Interviewer: What sort of surface does this binder cover on its target?

Designer: A mixed one. The target is the ABM domain-containing protein from Ligilactobacillus agilis, and the binder, a nanobody, lies across helices and the strands beside them. Greasy and aromatic side chains form one part of the site; lysines and an aspartate form another. Everything here is computed: the complexes are models, and the binding outcomes are predictions drawn from them, not measurements.

Interviewer: Here are the two chains, each numbered sequentially from its first residue.
Target: MILQIVTNKVKAGKVAAYLEAAKLFIADQKQVPGCTAARIYGNSKQDEVVIVSSWESEAAMTSQYANEAFLKHKDFMKPYFIGNETLILREIN
Starting binder: QVQLQESGGGLVQAGGSLRLSCAVSGIIVDEAGVYWYRQAPGKQRELVAIIINENYIKYADSAKGRFTISRDNTKNTVYLQMDNLKPEDTAVYYCNAERQFVDYWGQGTQVTVSS

Computed backbone of the complex, before any changes:
């Protein structure tokens, strides 16, 4: 099980517009083979939007299907995007 | 490792032209979203142009009609052709490539447009 945590920094005053596009992105991502969950979170910083996804395997996460779904809505997200940080966690059994 | 290296910036007179290049290694640029951003002193970074696959290109309003984004898959390189440059186009221009939730950034190239 792979957990992918992406902390996105969004332009001030644009979080609501970013979230509208991010919800469509999450809905498509949930349909990708091997994606087991995808959720959007806020944190204490109002200009940050955290997207958390879980995957059955690294192969599923890096698949062509995952990449196509990932890019599909980016044109509506990137105008409000400033940058991000990514953390990838692997489950220890 | 993925690396993005911008080049082609410099000093140019208003009305002039520049072509920026973003050479990409470590990922296939045809499989990525590639974006040009710029940042003027004291301002937040702003999107200039988008290229996602062969058929999807978009521009910010400030760039429409003057800038052209393109991709050469044989060189794994994305270009930003900037024509009719204005002093307000002065900024550091950054290439951003995105694949599978990971954003990669170049170090930027300075564009300075004198009046």
């Amino acid at each position: 099980m792979i957990l992918q945590i992406v902390t996105n920094k969004v332009k001030a005053g644009k979080v609501a517009a970013y979230l509208e596009a991010a919800k469509l992105f999450i809905a498509d991502q949930k349909q990708v083979p091997g994606c087991t969950a995808a959720r959007i979170y806020g944190n204490s910083k109002q200009d940050e939007v955290v997207i958390v996804s879980s995957w059955e395997s690294e192969a599923a996460m890096t698949s062509q299907y995952a990449n196509e779904a990932f890019l599909k809505h980016k044109d509506f997200m990137k105008p409000y995007f400033i940058g991000n940080e990514t953390l990838i966690l692997r489950e220890i059994n | 490792q993925v690396q993005l290296q911008e080049s082609g910036g410099g000093l140019v007179q208003a009305g002039g032209s520049l072509r920026l290049s973003c050479a990409v290694s470590g990922i296939i640029v045809d499989e990525a979203g590639v974006y040009w951003y710029r940042q003027a002193p004291g301002k937040q970074r702003e999107l200039v142009a988008i290229i996602i696959n062969e058929n999807y290109i978009k521009y910010a309003d400030s760039a429409k009609g003057r800038f052209t984004i393109s991709r050469d898959n044989t060189k794994n390189t994305v270009y930003l052709q900037m024509d009719n440059l204005k002093p307000e186009d002065t900024a550091v221009y950054y290439c951003n490539a995105e694949r599978q939730f990971v954003d990669y950034w170049g170090q930027g190239t300075q564009v300075t447009v004198s009046s």
What holds the starting model together?

Designer: Binder Phe101, in CDR3, packs among target Gln4, Gln29, Trp55 and Phe70. Binder Glu98 and Asp103 form salt bridges with target Lys78, and Glu98 also pairs with Lys74. In CDR2, binder Lys58 pairs with target Asp75. This is the first parent.

Interviewer: Weaker or stronger: the binder with p.Tyr35Ile and p.Tyr56Phe?

Designer: Much weaker, by prediction, so the parent stays. Binder Tyr35, in CDR1, packs on target Lys78; Tyr56, in CDR2, packs on and hydrogen-bonds to target Asp75. The variant's model isn't secure enough to show new contacts. Phe56 can't make its predecessor's side-chain hydrogen bond, which may contribute, but the edits aren't separated.

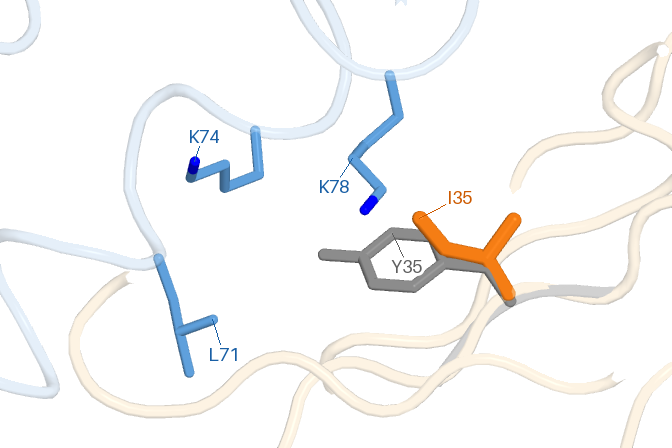
Binder p.Tyr35Ile, with the old side chain in gray, the new one in orange and target Leu71, Lys74 and Lys78 in blue, laid onto the earlier design's pose. Here and below, any dashes link polar atoms that lie close in one sampled model; a bond that most other predictions lack is treated as absent in the text.

Interviewer: Evaluate the effect of p.Ile52Leu, p.Phe101Tyr and p.Val102Phe on the affinity of the binder for the target.

Designer: Predicted affinity increases, and this variant becomes the parent. In CDR3, Val102 had no steady contact, whereas Phe102 packs on target Met61 and Ile88. Tyr101 keeps the aromatic packing and adds hydrogen bonds around target Gln4 and Ala66. Against that, Leu52 in CDR2 hardly meets target Leu71, and Asp103 loses its hydrogen bond to Asn84. The larger greasy side chain at 102 plausibly helps, though the gain belongs to the set.

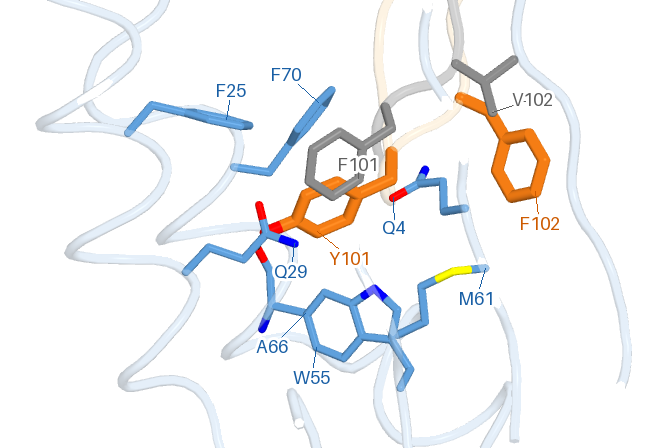
Binder p.Phe101Tyr and p.Val102Phe near target Gln4, Trp55, Met61, Ala66 and Phe70.

Interviewer: Should I prioritize p.Ala32Trp, p.Gly33Phe and p.Tyr35Glu when choosing which binders to make?

Designer: No, deprioritize them; predicted binding falls sharply, and the parent stays. Ala32 and Gly33, in CDR1, only graze target Leu71, while Tyr35 packs on Lys78. Glu35 offers a charge opposite to that lysine's, yet no dependable pose emerges. Two bulky aromatics in place of such small residues may crowd the interface.

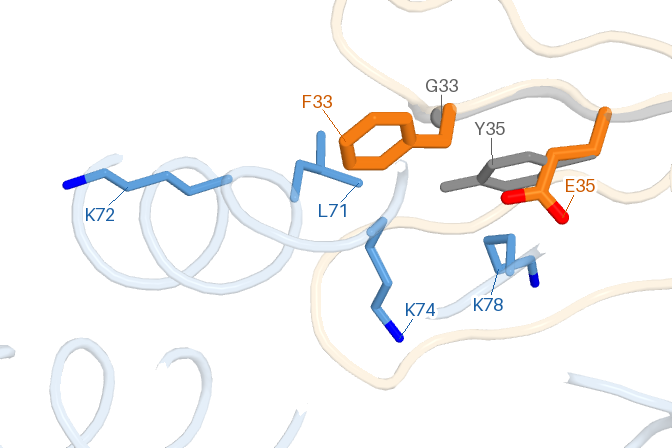
Binder p.Tyr35Glu and p.Gly33Phe near target Leu71, Lys72, Lys74 and Lys78, laid onto the earlier design's pose.

Interviewer: What's the effect of p.Glu31Thr, p.Gln100Arg and p.Phe102Met on binding to the target?

Designer: Negative, and strongly so in the predictions; the parent stays. Thr31 keeps the backbone hydrogen bond to target Asn67, and Arg100 reproduces Gln100's contacts with Thr62 and Asn67. Met102, however, loses Phe102's packing on target Met61 and Ile88. That may matter, but one lost patch doesn't fully explain so large a drop.

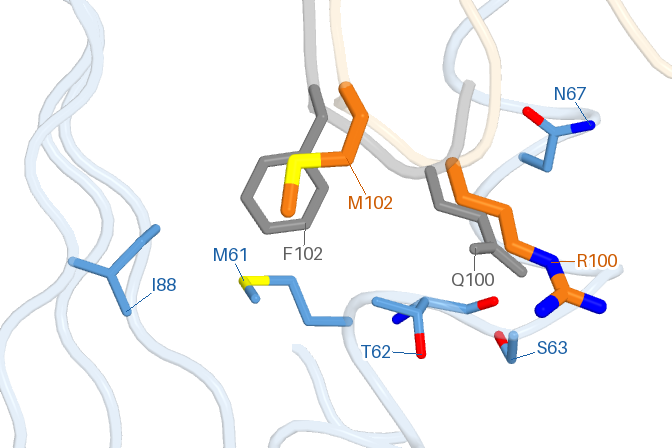
Binder p.Gln100Arg and p.Phe102Met near target Met61, Thr62, Ser63, Asn67 and Ile88.

Interviewer: Should I expect p.Asn96Phe, p.Glu98Trp, p.Gln100Met and p.Tyr101Phe to leave binding to the target intact, or change it?

Designer: Change it, much for the worse, as predicted. The parent stays. All four edits are in CDR3. Asn96 hydrogen-bonds to target Lys78, Glu98 bridges Lys74 and Lys78, Gln100 holds Thr62 and Asn67, and Tyr101 sits in the aromatic patch. The replacement contacts can't be read reliably. Trp98 gives up a negative charge facing two lysines, a likely cost, though not an isolated one.

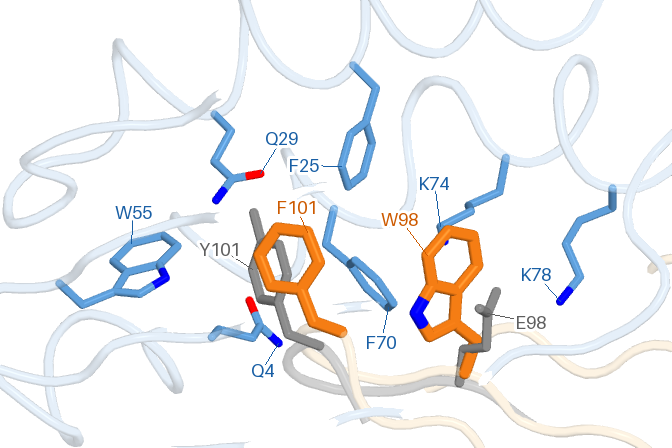
Binder p.Tyr101Phe and p.Glu98Trp near target Gln4, Trp55, Phe70, Lys74 and Lys78, laid onto the earlier design's pose.

Interviewer: Weaker or stronger: the binder with p.Ile50Arg and p.Asp103His?

Designer: Much weaker, according to the model, and the parent stays. Ile50, in CDR2, packs on target Asp75, so an arginine might look attractive there. Asp103, in CDR3, has a salt bridge with target Lys78. No trustworthy pose survives the pair of edits. Losing the negative charge at 103 probably hurts, but Arg50's share is unknown.

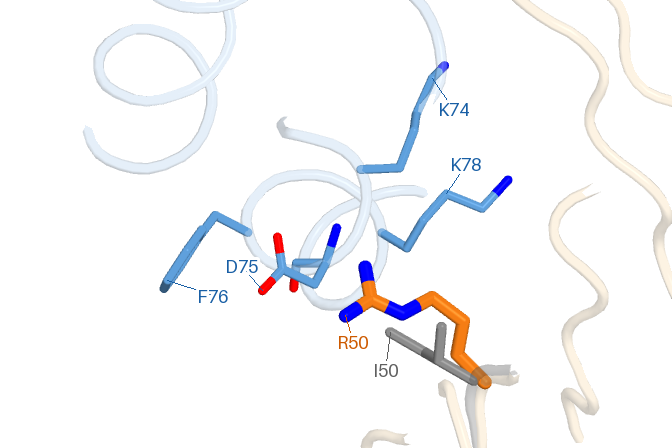
Binder p.Ile50Arg near target Lys74, Asp75, Phe76 and Lys78, laid onto the earlier design's pose.

Interviewer: Evaluate the effect of p.Gln100Asn and p.Asp103Glu on the affinity of the binder for the target.

Designer: Predicted affinity increases by a large margin, making this the new parent. Asn100's side chain hydrogen-bonds to the backbone of target Met61 and Ser63, where Gln100 used that of Thr62; the backbone bond to Asn67 remains. Glu103 keeps the negative charge and gains a hydrogen bond to target Asn84, although its salt bridge with Lys78 is absent from this model. Tyr101 also loses some contacts, so the contacts alone don't explain the size of the gain.

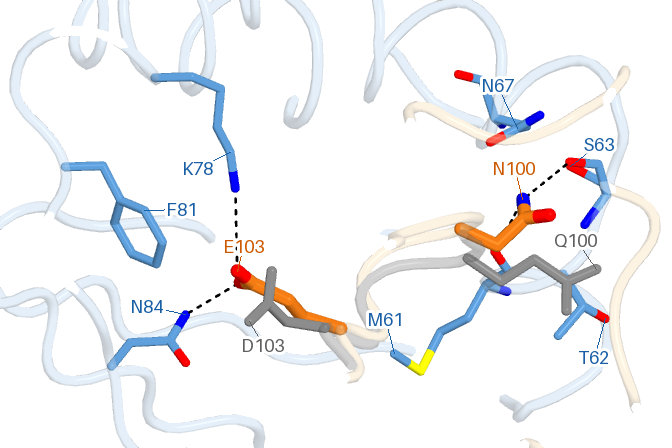
Binder p.Gln100Asn and p.Asp103Glu near target Met61, Ser63, Asn67, Lys78 and Asn84.

Interviewer: Should I prioritize p.Tyr35Met, p.Tyr56Glu and p.Tyr101Glu when choosing which binders to make?

Designer: No, deprioritize them; binding is predicted to fall steeply, and the parent stays. The three tyrosines pack, in turn, on target Lys78, on Asp75, and among Phe25, Trp55 and Phe70. With them gone, the binder has no well-defined placement. Glu56 would face an aspartate and Glu101 would put charge in a greasy patch, both likely unfavorable.

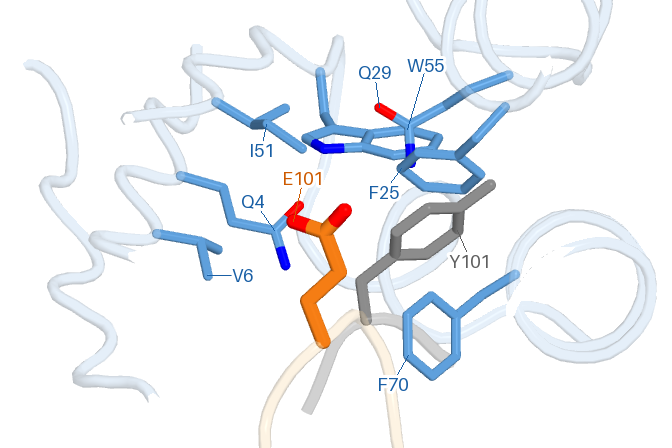
Binder p.Tyr101Glu near target Gln4, Phe25, Gln29, Trp55 and Phe70.

Interviewer: What's the effect of p.Leu52Ile, p.Asn53Gly, p.Tyr56Leu and p.Tyr101Phe on binding to the target?

Designer: Positive, in the predictions, and this variant becomes the parent. Ile52 packs on target Leu71, Lys74 and Asp75, where Leu52 hardly touched Leu71. Leu56 gives up a hydrogen bond to Asp75 but still packs on it, and Lys58 now has a salt bridge there. Phe101 keeps every contact of Tyr101. Position 53 has no steady contact either way. The better CDR2 packing may help, but no edit is tested alone.

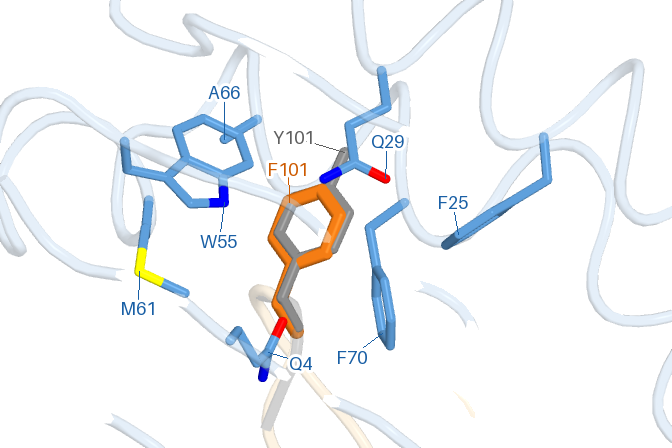
Binder p.Tyr101Phe near target Gln4, Phe25, Gln29, Trp55 and Phe70.

Interviewer: Should I expect p.Lys58Gln and p.Glu103Lys to leave binding to the target intact, or change it?

Designer: Change it, much for the worse, by prediction; the parent stays. Lys58 and Glu103 hold salt bridges with target Asp75 and Lys78, and both disappear. The binder shifts, and Tyr35 and Tyr37 lose their contacts with Lys78. New hydrogen bonds from Asn100 to target Gln4 and Gln29 don't make up for it. Lys103 probably repels the target lysine.

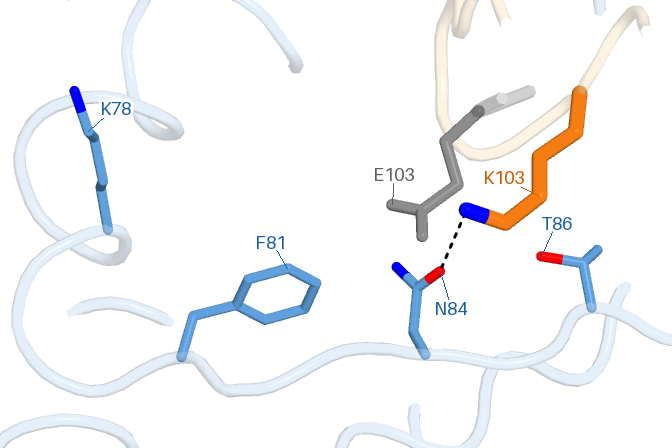
Binder p.Glu103Lys near target Lys78, Phe81, Asn84 and Thr86.

Interviewer: Weaker or stronger: the binder with p.Gly33Thr, p.Ile52Phe and p.Phe102Asn?

Designer: Much weaker, as modelled, so the parent stays. Gly33 grazes target Leu71, Ile52 packs on that leucine with Lys74 and Asp75, and Phe102 covers Met61 and Ile88. The variant's pose is too uncertain to compare. Polar Asn102 is a poor match for that greasy pair, though the other edits may share the blame.

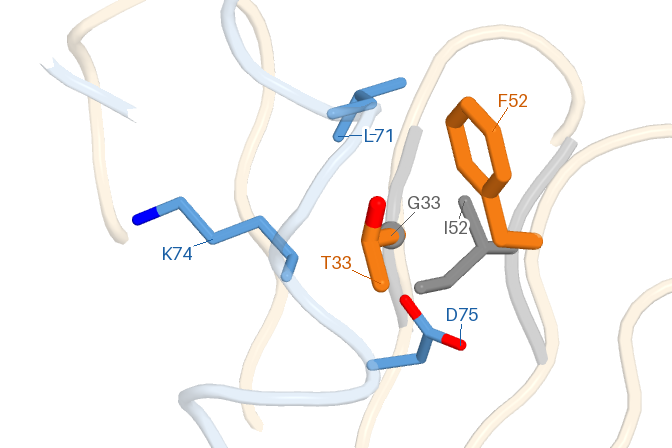
Binder p.Ile52Phe and p.Gly33Thr near target Leu71, Lys74 and Asp75, laid onto the earlier design's pose.

Interviewer: Evaluate the effect of p.Gly33Asn and p.Phe101Tyr on the affinity of the binder for the target.

Designer: Predicted affinity decreases greatly, and the parent stays. Phe101 sits among target Phe25, Trp55 and Phe70, and Gly33 lies by Leu71. The new arrangement is unresolved. Since earlier parents carried Tyr101, suspicion leans toward the larger, polar Asn33, but the pair doesn't prove it.

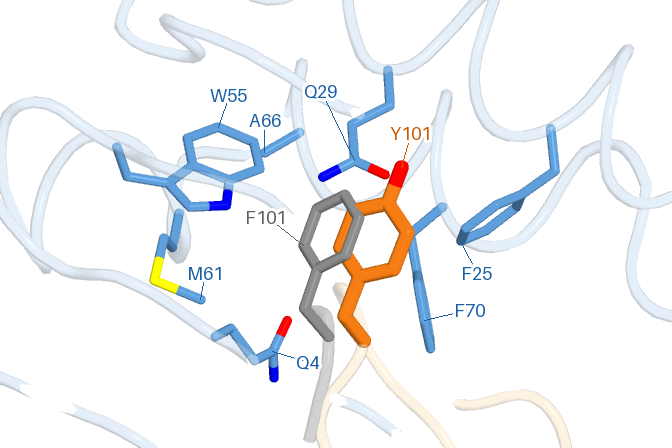
Binder p.Phe101Tyr near target Gln4, Phe25, Gln29, Trp55 and Phe70, laid onto the earlier design's pose.

Interviewer: Should I prioritize p.Tyr35His, p.Arg99Leu and p.Phe102Ala when choosing which binders to make?

Designer: No, deprioritize them; the predictions show a large loss, and the parent stays. Tyr35 packs on target Lys78, Arg99 lightly brushes Gln64, Asn67 and Phe70, and Phe102 packs on Met61 and Ile88. The model can't settle on a replacement interface. Ala102 is probably too small to cover its greasy neighbors.

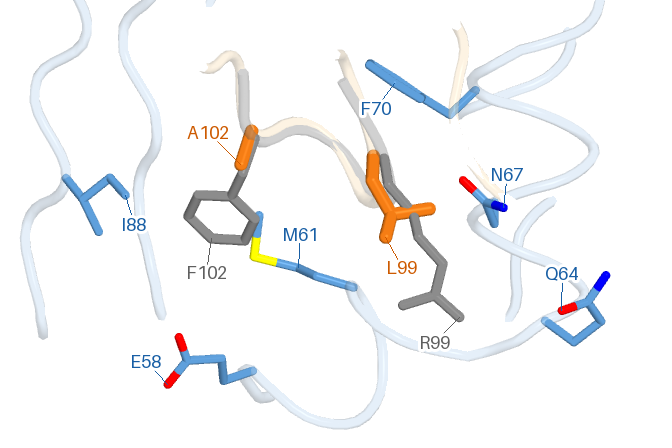
Binder p.Phe102Ala and p.Arg99Leu near target Met61, Gln64, Asn67, Phe70 and Ile88, laid onto the earlier design's pose.

Interviewer: What's the effect of p.Glu98Leu, p.Arg99Leu and p.Glu103Asn on binding to the target?

Designer: Negative, with a large predicted drop; the parent stays. Glu98 bridges target Lys74 and Lys78, and Glu103 bridges Lys78 while hydrogen-bonding to Asn84. No clear pose remains. Removing both negative charges beside those lysines is the likeliest cost, with Leu99's part unresolved.

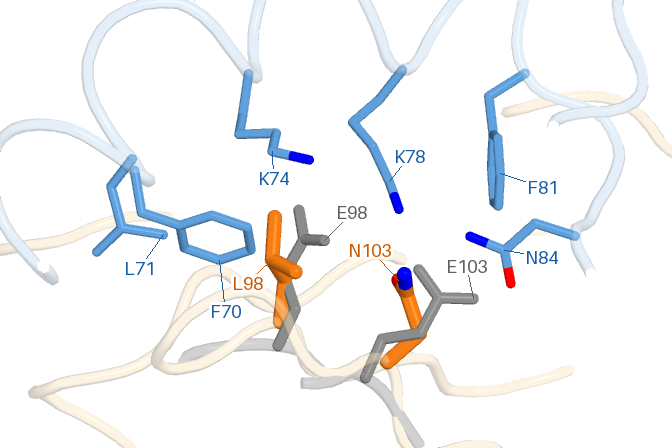
Binder p.Glu98Leu and p.Glu103Asn near target Phe70, Lys74, Lys78, Phe81 and Asn84, laid onto the earlier design's pose.

Interviewer: Should I expect p.Gly33Val, p.Ile50Glu and p.Lys58Asn to leave binding to the target intact, or change it?

Designer: Change it, much for the worse, the predictions say. The parent stays. Ile50 and Lys58 both pack on target Asp75, and Lys58 adds a salt bridge. The altered interface can't be modelled with confidence. Adding a negative charge and removing a positive one near an aspartate probably hurts; Val33 may add to it.

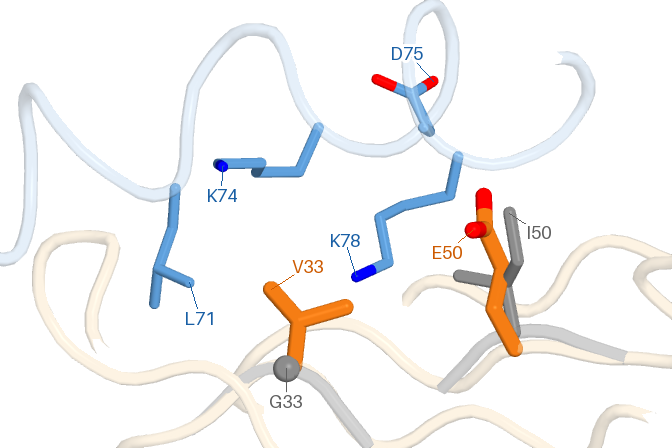
Binder p.Ile50Glu and p.Gly33Val near target Leu71, Lys74, Asp75 and Lys78, laid onto the earlier design's pose.

Interviewer: Weaker or stronger: the binder with p.Lys58Thr, p.Arg99Lys, p.Asn100Trp and p.Phe101Thr?

Designer: Much weaker, by prediction, and the parent stays. Thr58 loses the salt bridge and barely reaches target Asp75. Thr101 keeps hydrogen bonds to Gln4 but none of the packing on Phe25, Trp55 and Phe70. Trp100 still bonds to the Thr62 backbone and Asn67, and Lys99 packs on Asn67. Losing both the charge pair and the aromatic packing plausibly outweighs what remains.

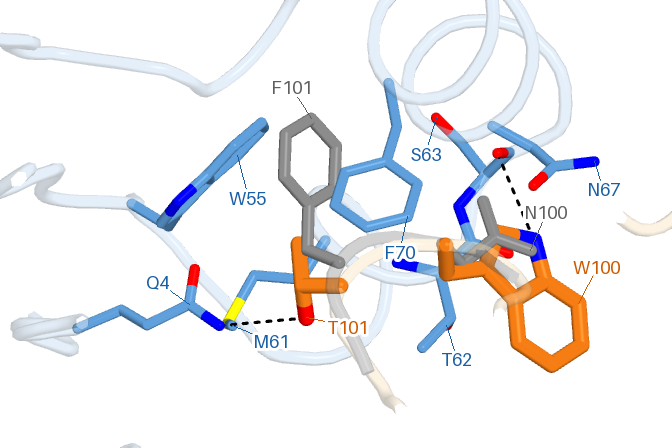
Binder p.Asn100Trp and p.Phe101Thr near target Gln4, Trp55, Thr62, Asn67 and Phe70.

Interviewer: Evaluate the effect of p.Tyr35Arg and p.Phe102Tyr on the affinity of the binder for the target.

Designer: Predicted affinity decreases greatly, leaving the parent in place. Tyr35 packs on target Lys78, and Phe102 on Met61 and Ile88. Neither new contact set can be trusted. Arg35 would bring a like charge to Lys78, a probable penalty, while the effect of Tyr102 can't be separated.

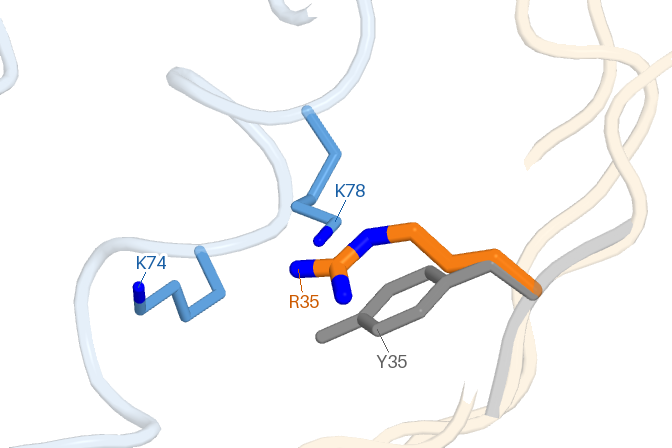
Binder p.Tyr35Arg near target Lys74 and Lys78, laid onto the earlier design's pose.

Interviewer: Which design stands as the overall best?

Designer: The parent that came from p.Leu52Ile, p.Asn53Gly, p.Tyr56Leu and p.Tyr101Phe. It is predicted to bind far better than the start, from which it differs by p.Asn53Gly, p.Tyr56Leu, p.Gln100Asn, p.Val102Phe and p.Asp103Glu.
Final binder: QVQLQESGGGLVQAGGSLRLSCAVSGIIVDEAGVYWYRQAPGKQRELVAIIIGENLIKYADSAKGRFTISRDNTKNTVYLQMDNLKPEDTAVYYCNAERNFFEYWGQGTQVTVSS

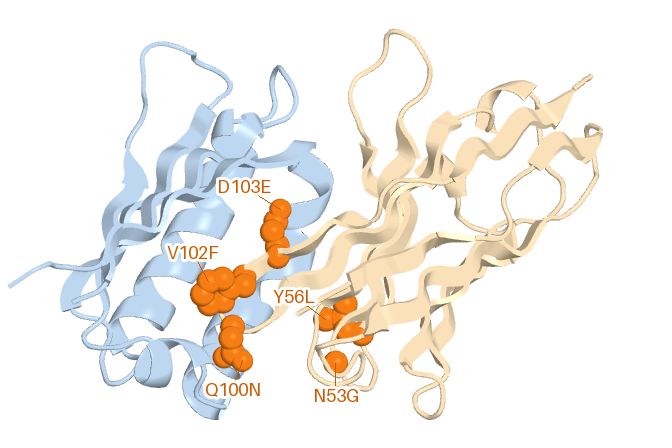
The whole final complex, with the target in pale blue, the binder in pale orange and the side chains that differ from the start as orange spheres.

Interviewer: So what does this target want from a binder?

Designer: The predictions favor an aromatic at binder 101, where Phe and Tyr both appear in successful designs and Glu and Thr only in failures. They favor Phe at 102, against target Met61 and Ile88; Met, Asn, Ala and Tyr all sit in losing variants. Keep negative charge at 98 and 103 for the target's lysines, with Glu at 103, and positive charge at 58 for Asp75. At 100, Asn looks best, reaching the target's backbone. In CDR2, keep Ile at 50 and a modest greasy residue at 52; Leu serves at 56. In CDR1, keep Gly33 and Tyr35, since every replacement tried there accompanies a large loss. Avoid like charges facing Lys78 or Asp75, and polar or undersized residues in the greasy patches. Most edits were tested in groups, so these are leanings, not proofs, and whether the design truly binds remains unknown.